Biochemist: A proline at the start of a helix marks this site on an acyl-CoA thioester hydrolase from Pseudomonadota. The binder is an antibody Fv, numbered sequentially along each chain.

Target: MKPSADSRSDYFWFTQMSTKFQDNDIYGHLNNNIHSQFIDNAVNLFLHQEGGLNMADDPIIGLIVNSGCDYFKELGWPEHQNIDVGVRVNKIGRSSVQYAAALFAPGDDEAAAQGHFTHVWIDRESRAAVEIPPALRSAMESVLRKTE

Starting design: VH: EVQLLESGGGLVQPGGSLRLSCAASGFTFDRNLASWVRQAPGKGLEWVSSISILEDITYYADSVKGRFTISRDNSKNTLYLQMNSLRAEDTAVYYCARYLYGGSGGTQAMHVWGQGTTVTVSS VL: QAVLTQPASLSASPGASASLTCTLRSGINVGSYYIYWYQQKPGSPPQYLLRYMSDSNKQQGSGVPSRFSGSKDASANAGILLISGLQSEDEADYYCMILYSSTAVFGGGTKLTVL

Predicted structure:
């Protein structure tokens, strides 16, 4: 069973990222590594901007314990000089959170690519799991997908 | 207009208890992070406790863990702070404050504050 | 060691400018943090003034005069609140705050006197 592309309405926080000539492979399309970079950058910007996190300096870090990505449509420079990246949270535990993010060409309602990954939040020094801090948890809750 | 109003402060002996309330108008606590911040006389601001938007996950400063309990009643749109085993160093004005999410340029932390309620712990 | 350090007091003349500093502890880089500023007048709660990350990423609080502005001094590892054209009503305590590990951490406050 193949996954279907999500729509913009499945995501609750958005940022825009620019493509560059160097992002293309020789066929004029974004390398798959670039899709993962945009997803990582968007989620980290969300955590920093909305959640007040600074992974470089703060005593906690998110450790990735799983990830996946699906590709539906080609993106490339210069046709897609700007890409919209949508972010949501699929579920939140005490110390763990699964994010989802999707890439949209401007004007398209369906994702060109979409991915997910799970953080376990740990203390940087002890490496023990820690409870997600208050502003970070509330930011994650603010983009939590609705369940039936 | 968004407003927060604290109540329940007073004079109490060491070891005593008080329950503070923070009534919200113009917004609901079920969509906003709410926090208690205190200010001892002549001192600066200290974060005390927060409660998450969902699931009532609670957070406490080390200085109050095990003695203070934050809660909310969404039907009354009111935030509470139950303070037990009070100490002289808990003497402060207690403020309720909220965060705003989803604004342009990111989260506005502690964007709205209440007027405060005074707690005095003295024999 | 305190996460944020502010001078206890500062004096400036009416019409002049005041530059209030908020220094982050060694090992915490000011360039990476949104710096929040609050004004508190005697007998009143704190009031949100502004938030500053960079000139392209900043926010003024509602009703806060444009003579209040934020900046950073990377060499001093400090956030800066600049108040230009000082007025007598600017006499107040000023607090900086960062979300450190996603938790609010305040500076000790600076008492600004306008003489």
């Amino acid at each position: 069973m193949k996954p279907s592309a999500d729509s913009r309405s499945d995501y609750f926080w958005f940022t825009q990222m620019s493509t560059k000539f160097q992002d293309n492979d020789i066929y004029g399309h974004l390398n798959n590594n670039i899709h993962s970079q945009f997803i990582d950058n968007a989620v980290n910007l969300f955590l920093h901007q909305e959640g007040g996190l600074n992974m470089a300096d703060d005593p906690i870090i998110g450790l990735i314990v799983n990830s996946g990505c699906d590709y539906f449509k080609e993106l490339g420079w210069p046709e897609h000089q700007n890409i919209d990246v949508g972010v949501r949270v699929n579920k939140i535990g005490r110390s763990s959170v699964q994010y989802a993010a999707a890439l949209f060409a401007p004007g398209d309602d369906e994702a060109a690519a979409q991915g997910h990954f799970t953080h376990v939040w740990i203390d940087r020094e002890s490496r023990a799991a820690v409870e997600i801090p208050p502003a970070l948890r509330s930011a994650m809750e603010s983009v939590l997908r609705k369940t039936e | 207009e968004v407003q927060l109003l604290e109540s329940g402060g007073g004079l109490v002996q060491p070891g005593g208890s008080l329950r503070l309330s923070c009534a919200a108008s113009g917004f609901t606590f079920d969509r906003n992070l709410a926090s208690w911040v205190r200010q001892a006389p002549g001192k600066g601001l200290e974060w005390v406790s927060s409660i998450s938007i969902l699931e009532d996950i609670t957070y406490y400063a080390d200085s109050v863990k095990g003695r203070f309990t934050i809660s909310r009643d969404n039907s009354k749109n009111t935030l509470y702070l139950q303070m037990n085993s009070l100490r002289a160093e808990d003497t402060a004005v207690y403020y309720c404050a909220r965060y705003l999410y989803g604004g342009s340029g990111g989260t506005q932390a502690m964007h709205v504050w209440g007027q405060g309620t005074t707690v005095t712990v003295s024999s | 060691q305190a996460v944020l350090t502010q001078p206890a007091s500062l004096s400036a003349s009416p019409g002049a400018s005041a530059s209030l500093t908020c220094t982050l502890r060694s090992g915490i880089n000011v360039g990476s943090y949104y710096i929040y500023w609050y004004q508190q007048k005697p007998g009143s709660p704190p009031q949100y003034l502004l938030r500053y990350m960079s000139d392209s990423n900043k926010q003024q609080g509602s009703g806060v005069p444009s003579r209040f502005s934020g900046s950073k001094d990377a060499s001093a590892n400090a956030g800066i609140l600049l108040i230009s054209g000082l007025q007598s009503e600017d006499e107040a305590d000023y607090y900086c705050m960062i979300l450190y590990s996603s938790t609010a951490v305040f500076g000790g406050g600076t008492k600004l006197t306008v003489l």

How do they meet?

Structural biologist: That proline is the target's Pro134. The heavy chain, HC, covers its helix, while the light chain, LC, mainly covers the stretch from His48 to Pro59. I prefix binder residues with HC or LC; all others are the target's. Every structure, and every verdict on whether binding rises, falls or holds, is computed rather than measured. Each variant is built on and compared with the incumbent, the best design so far.

Biochemist: Should HC T107R go into the affinity-maturation round?

Structural biologist: Optional; predicted binding is about the same. In CDR-H3, HC Thr107 packs against Glu50 and hydrogen-bonds to it. Arginine keeps the packing and trades the hydrogen bonds for a salt bridge, apparently an even exchange. The starting design remains the incumbent.

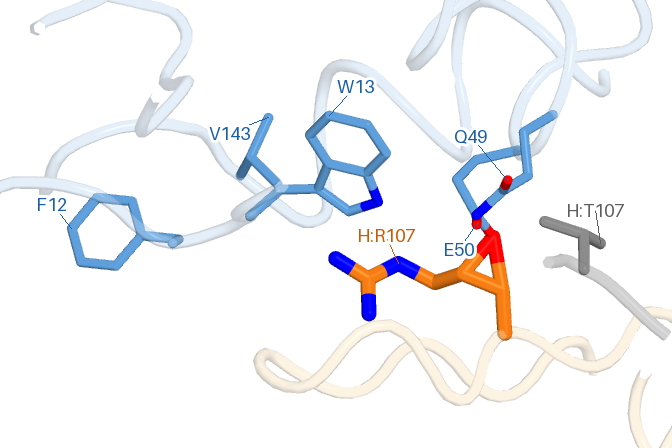
HC T107R near target Gln49 and Glu50, with the old side chain gray, the new one orange and target residues blue. Dashes in these pictures mark polar contacts in a single prediction; the text follows the consensus of the predictions, so the two can differ.

Biochemist: Could HC Y99N boost affinity?

Structural biologist: Yes, it is predicted to. This CDR-H3 tyrosine only grazes Ala135, and asparagine only grazes Ser138, but the pose shifts. HC Gln108 gains a hydrogen bond to Ser138 and LC Tyr33 one to Asp57, while CDR-H2 loses backbone bonds to Glu141. The smaller residue may let the antibody settle differently. This becomes the incumbent.

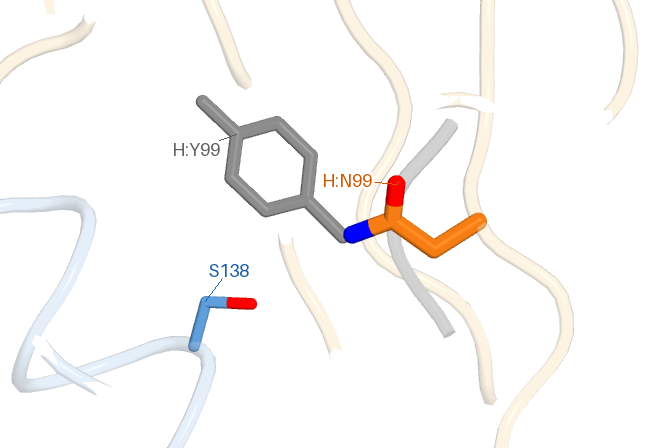
HC Y99N near target Ser138, with the old binder laid onto the new pose.

Biochemist: Before I put LC Y34N on the order sheet, does it hurt binding?

Structural biologist: Yes, predicted binding suffers badly. LC Tyr34 in CDR-L1 lies against His48 and Gln49 and hydrogen-bonds to the latter. Asparagine manages only a bond to the Gln49 backbone, and the salt bridge from LC Arg51 to Glu50 also goes. Tyrosine stays.

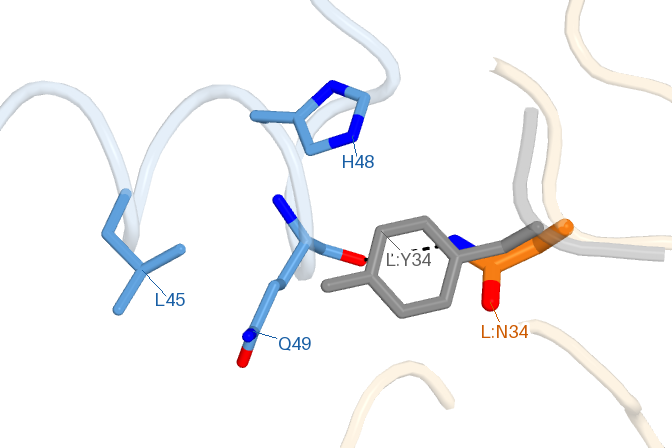
LC Y34N beside target His48 and Gln49.

Biochemist: Would HC Y101I tighten or loosen the grip?

Structural biologist: Neither, by prediction. The CDR-H3 tyrosine rests on Ser142, whereas isoleucine finds no lasting contact, so that packing seems to contribute little. The incumbent stands.

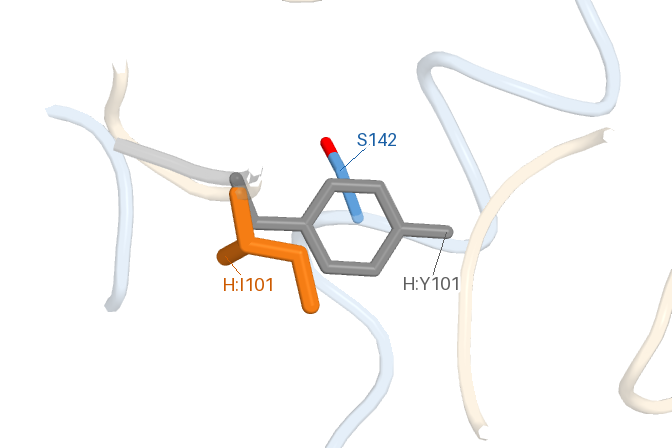
HC Y101I near target Ser142.

Biochemist: What's the effect of HC L33T with LC S102K and T103I?

Structural biologist: Negative, and strongly so in the prediction. HC Leu33 contacts Ser138, and LC Thr103 brushes Pro134 and Ala135. LC Ser102 nestles against Pro133 and Leu136, bonding to the backbones of Gly51 and Ala135. The variant cannot be placed reliably and is dropped. Lysine may crowd the serine's niche, but the three mutations aren't separated here.

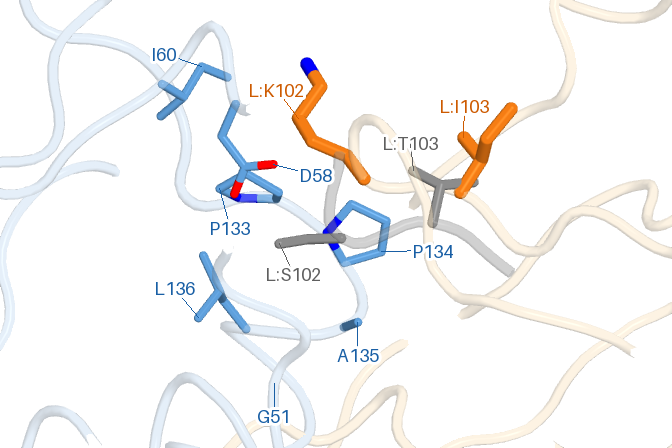
LC S102K and T103I laid onto the earlier pose, near target Gly51 and Pro133 to Leu136.

Biochemist: Does LC S102R alone belong in the maturation round?

Structural biologist: No; it is predicted to undermine binding severely. No dependable pose emerges. This CDR-L3 serine bridges both stretches of the site at backbone distance, and I infer that a long, charged side chain cannot fit there. Serine stays.

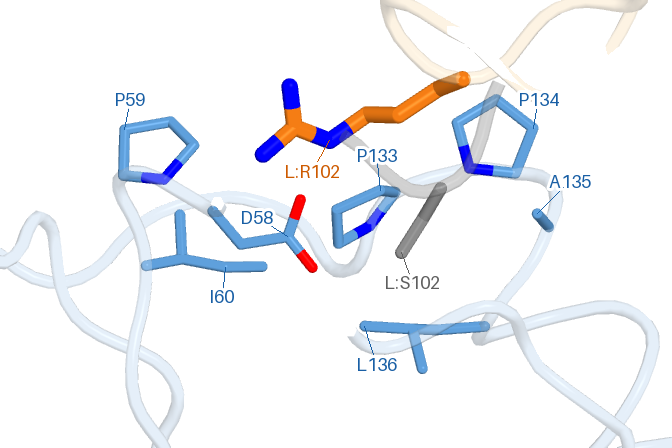
LC S102R among target Asp58, Pro133, Ala135 and Leu136.

Biochemist: Could LC Y34T raise affinity?

Structural biologist: No, computed binding falls sharply. Threonine hardly reaches Gln49 and gives up the packing on His48. Since asparagine also does poorly, a small polar group seems no substitute for the ring's reach and broad surface. The incumbent holds.

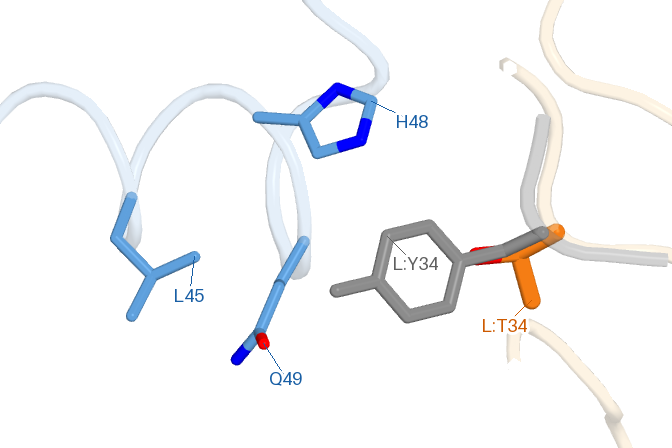
LC Y34T near target Leu45, His48 and Gln49.

Biochemist: Before I order HC I57G, does it cost binding?

Structural biologist: Yes, the predicted cost is large. HC Ile57 in CDR-H2 leans on Arg137, while glycine merely skims it and Glu131. Arginine's hydrocarbon stem offers a packing surface that glycine probably leaves uncovered, and glycine may also slacken the loop. Isoleucine is retained.

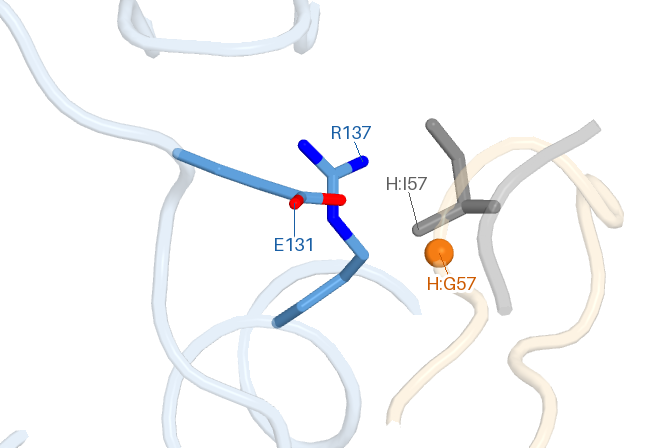
HC I57G near target Glu131 and Arg137.

Biochemist: Would HC S52T with LC S32E and N57D tighten or loosen the hold?

Structural biologist: Loosen it greatly, the prediction says. HC Thr52 keeps serine's contact with Arg137 and adds a hydrogen bond to Glu141, and LC Glu32 engages Asn54 more closely than serine does. But LC Asp57 loses asparagine's bond to Gln49, as LC Tyr34 loses its own, and the LC Arg51 salt bridge disappears. Those losses may outweigh the gains, though no single mutation can be blamed. None is kept.

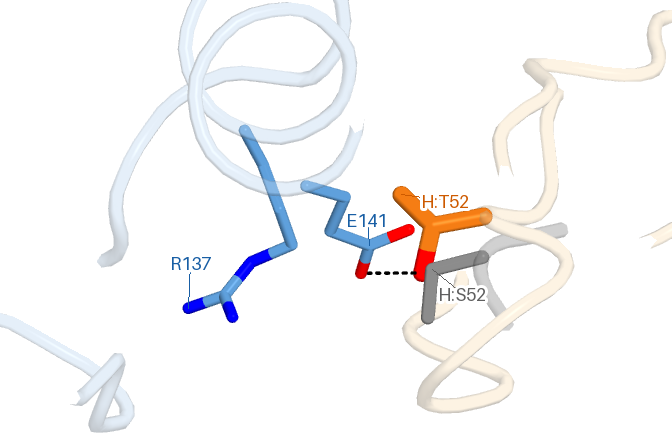
HC S52T beside target Arg137 and Glu141.

Biochemist: And a verdict on HC T107R with LC Y34Q and S102W?

Structural biologist: Negative, by a wide computed margin. The original residues contact Glu50, the His48 and Gln49 pair, and the niche by Pro133, respectively; the variant has no trustworthy pose. Earlier variants make both LC mutations plausible culprits, without isolating either. The incumbent is unchanged.

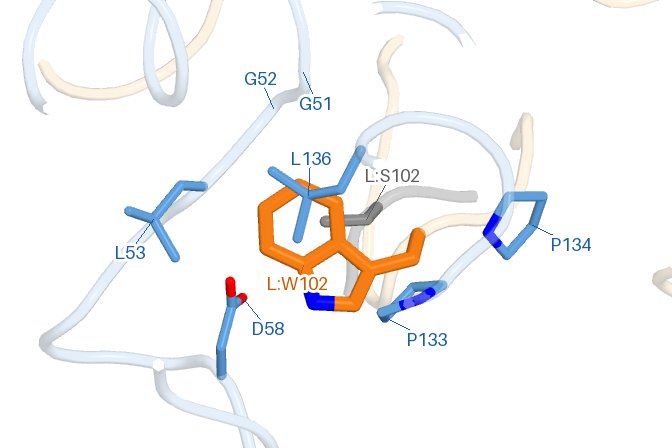
LC S102W laid onto the earlier pose, near target Gly51, Pro133 and Leu136.

Biochemist: Should HC Q108T with LC I28N and R51I go into maturation?

Structural biologist: No; together they weaken predicted binding. HC Gln108 bonds to Ser138 and the Ala135 backbone, which the shorter threonine scarcely reaches. Isoleucine removes the salt bridge between framework residue LC Arg51 and Glu50. LC Asn28 turns a glancing contact with Asp57 into a hydrogen bond and packing, apparently too little compensation. All three are left out.

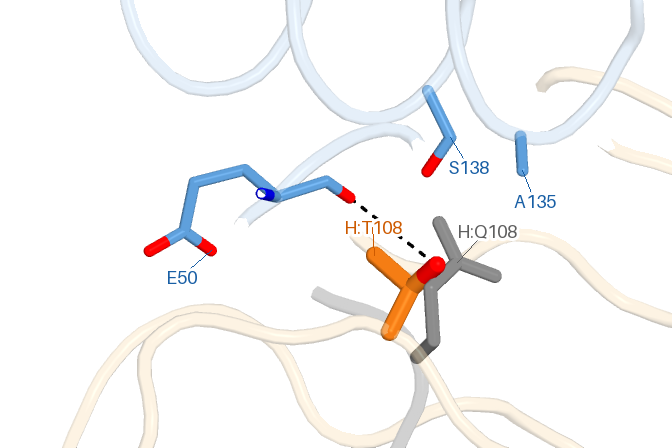
HC Q108T near target Glu50, Ala135 and Ser138.

Biochemist: Could HC S52T and Y101F with LC Y33N improve affinity?

Structural biologist: No, the expected binding is far weaker. In the incumbent, HC Ser52 meets Arg137, HC Tyr101 meets Ser142, and LC Tyr33 covers Asn54 while bonding to Asp57. The variant has no reliable placement, so contacts cannot tell us which mutation matters. It is set aside.

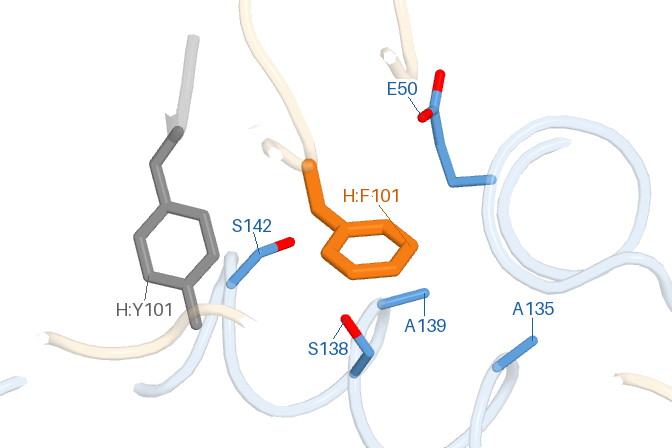
HC Y101F laid onto the earlier pose, near target Ser138, Ala139 and Ser142.

Biochemist: If LC S32N goes on the order sheet, does binding suffer?

Structural biologist: No, it is predicted to be essentially neutral. This CDR-L1 serine lightly touches His48 and Asn54. With asparagine there is a backbone hydrogen bond to Asn54, but no evident benefit, so the incumbent keeps serine.

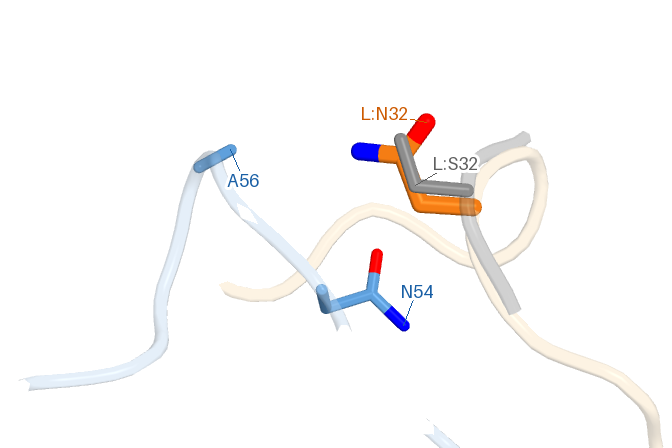
LC S32N near target Asn54 and Ala56.

Biochemist: Would HC S52E make the grip tighter or looser?

Structural biologist: Much looser, as modelled. HC Ser52 sits against Arg137, so glutamate might seem a natural partner, yet no convincing pose results. It may be too long for the space, or be repelled by nearby Glu141. It isn't carried forward.

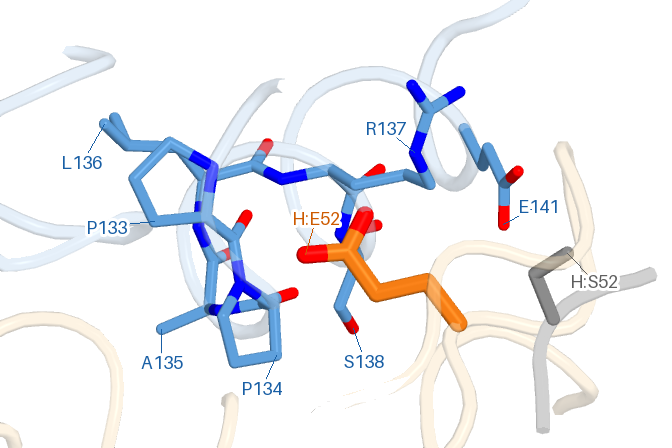
HC S52E laid onto the earlier pose, near target Pro134, Arg137 and Glu141.

Biochemist: What's the effect of LC A104Y?

Structural biologist: Positive, by prediction. Alanine at this CDR-L3 position makes no consistent contact, whereas tyrosine reaches Ala135. HC Trp47 and LC Thr103 also settle against Pro134. The ring probably fills spare room at the start of the helix. This is the new incumbent.

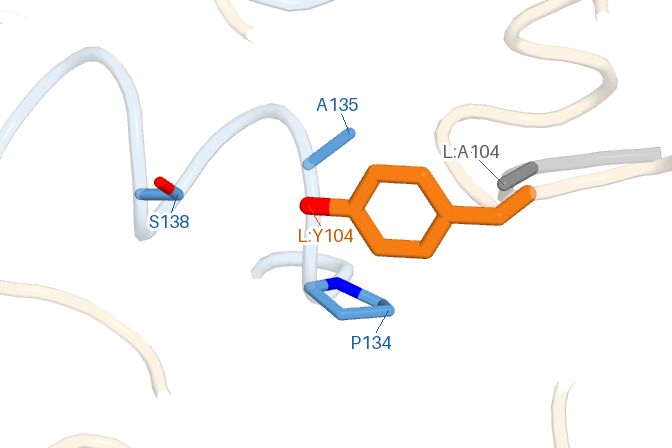
LC A104Y near target Pro134, Ala135 and Ser138.

Biochemist: Should HC L54I and Y59Q with LC M53Y join the maturation round?

Structural biologist: Yes; the set boosts predicted binding. HC Ile54 packs against Glu141 and makes a backbone bond to it, while LC Tyr53 packs and hydrogen-bonds with His48; their predecessors hardly touch those residues. HC Glu55 gains a salt bridge to Arg94. In exchange, HC Gln59 keeps only Pro134 from tyrosine's broad footprint between Glu131 and Arg137, and LC Arg51 loses its salt bridge. The credit belongs to the trio, which enters the incumbent.

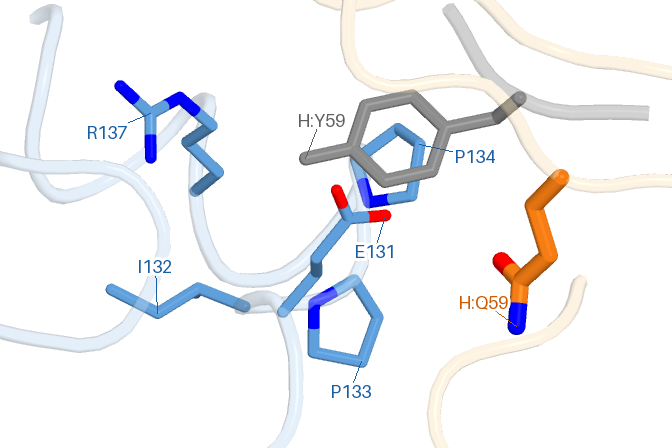
HC Y59Q beside target Glu131 to Pro134 and Arg137.

Biochemist: Could HC I54K boost affinity?

Structural biologist: No, predicted binding drops steeply. Lysine could in principle pair with Glu141, but it loses isoleucine's contacts there and finds no stable replacement. HC Ile53 also lets go of Glu141, and HC Glu55 of Arg94, suggesting that this part of CDR-H2 disengages. Isoleucine stays.

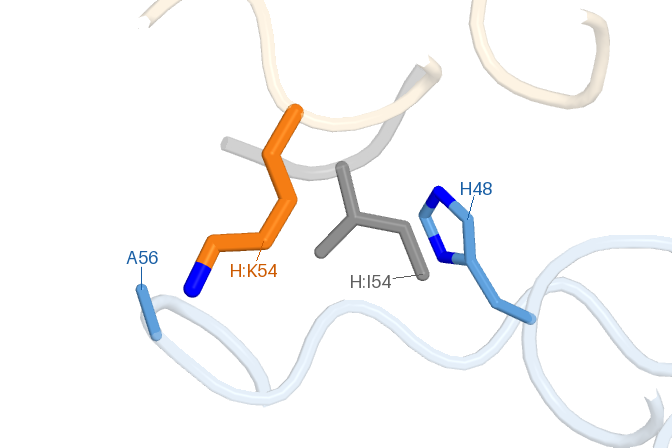
HC I54K with target His48 and Ala56, the old binder laid onto the new pose.

Biochemist: Which design comes out best overall?

Structural biologist: The one carrying HC L54I, Y59Q and Y99N with LC M53Y and A104Y. Its predicted binding is far better than the starting design's, and its interface is modelled with confidence.

Final design: VH: EVQLLESGGGLVQPGGSLRLSCAASGFTFDRNLASWVRQAPGKGLEWVSSISIIEDITQYADSVKGRFTISRDNSKNTLYLQMNSLRAEDTAVYYCARNLYGGSGGTQAMHVWGQGTTVTVSS VL: QAVLTQPASLSASPGASASLTCTLRSGINVGSYYIYWYQQKPGSPPQYLLRYYSDSNKQQGSGVPSRFSGSKDASANAGILLISGLQSEDEADYYCMILYSSTYVFGGGTKLTVL

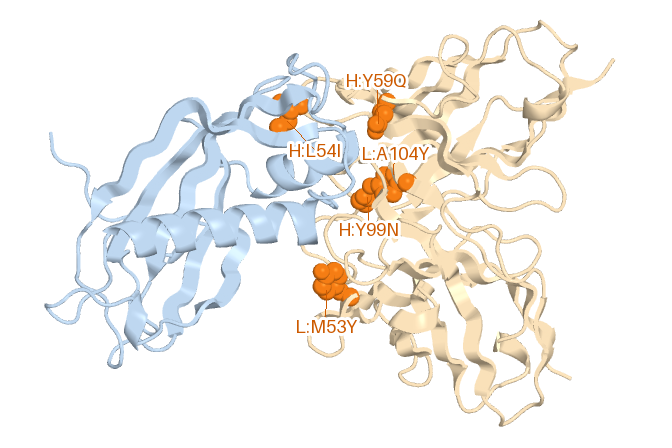
The final complex, with the target pale blue, the binder pale orange and side chains that differ from the start as orange spheres.

Biochemist: So what does this target want from a binder?

Structural biologist: The predictions favor an aromatic ring at LC 34 against His48 and Gln49, a hydrophobic side chain at HC 57 against Arg137, and small serines at LC 102 and HC 52, where space looks tight. They prefer tyrosine at LC 104 to reach Ala135, but asparagine over tyrosine at HC 99. From combined mutations only, they also favor HC Ile54, HC Gln59 and LC Tyr53 together, and keeping HC Gln108 by Ser138.

HC 101, HC 107 and LC 32 each tolerate the one replacement tested alone. What the predictions disfavor is shrinking LC Tyr34 or HC Ile57, or putting long charged residues at LC 102, HC 52 or HC 54, even when an opposite charge lies nearby on the target.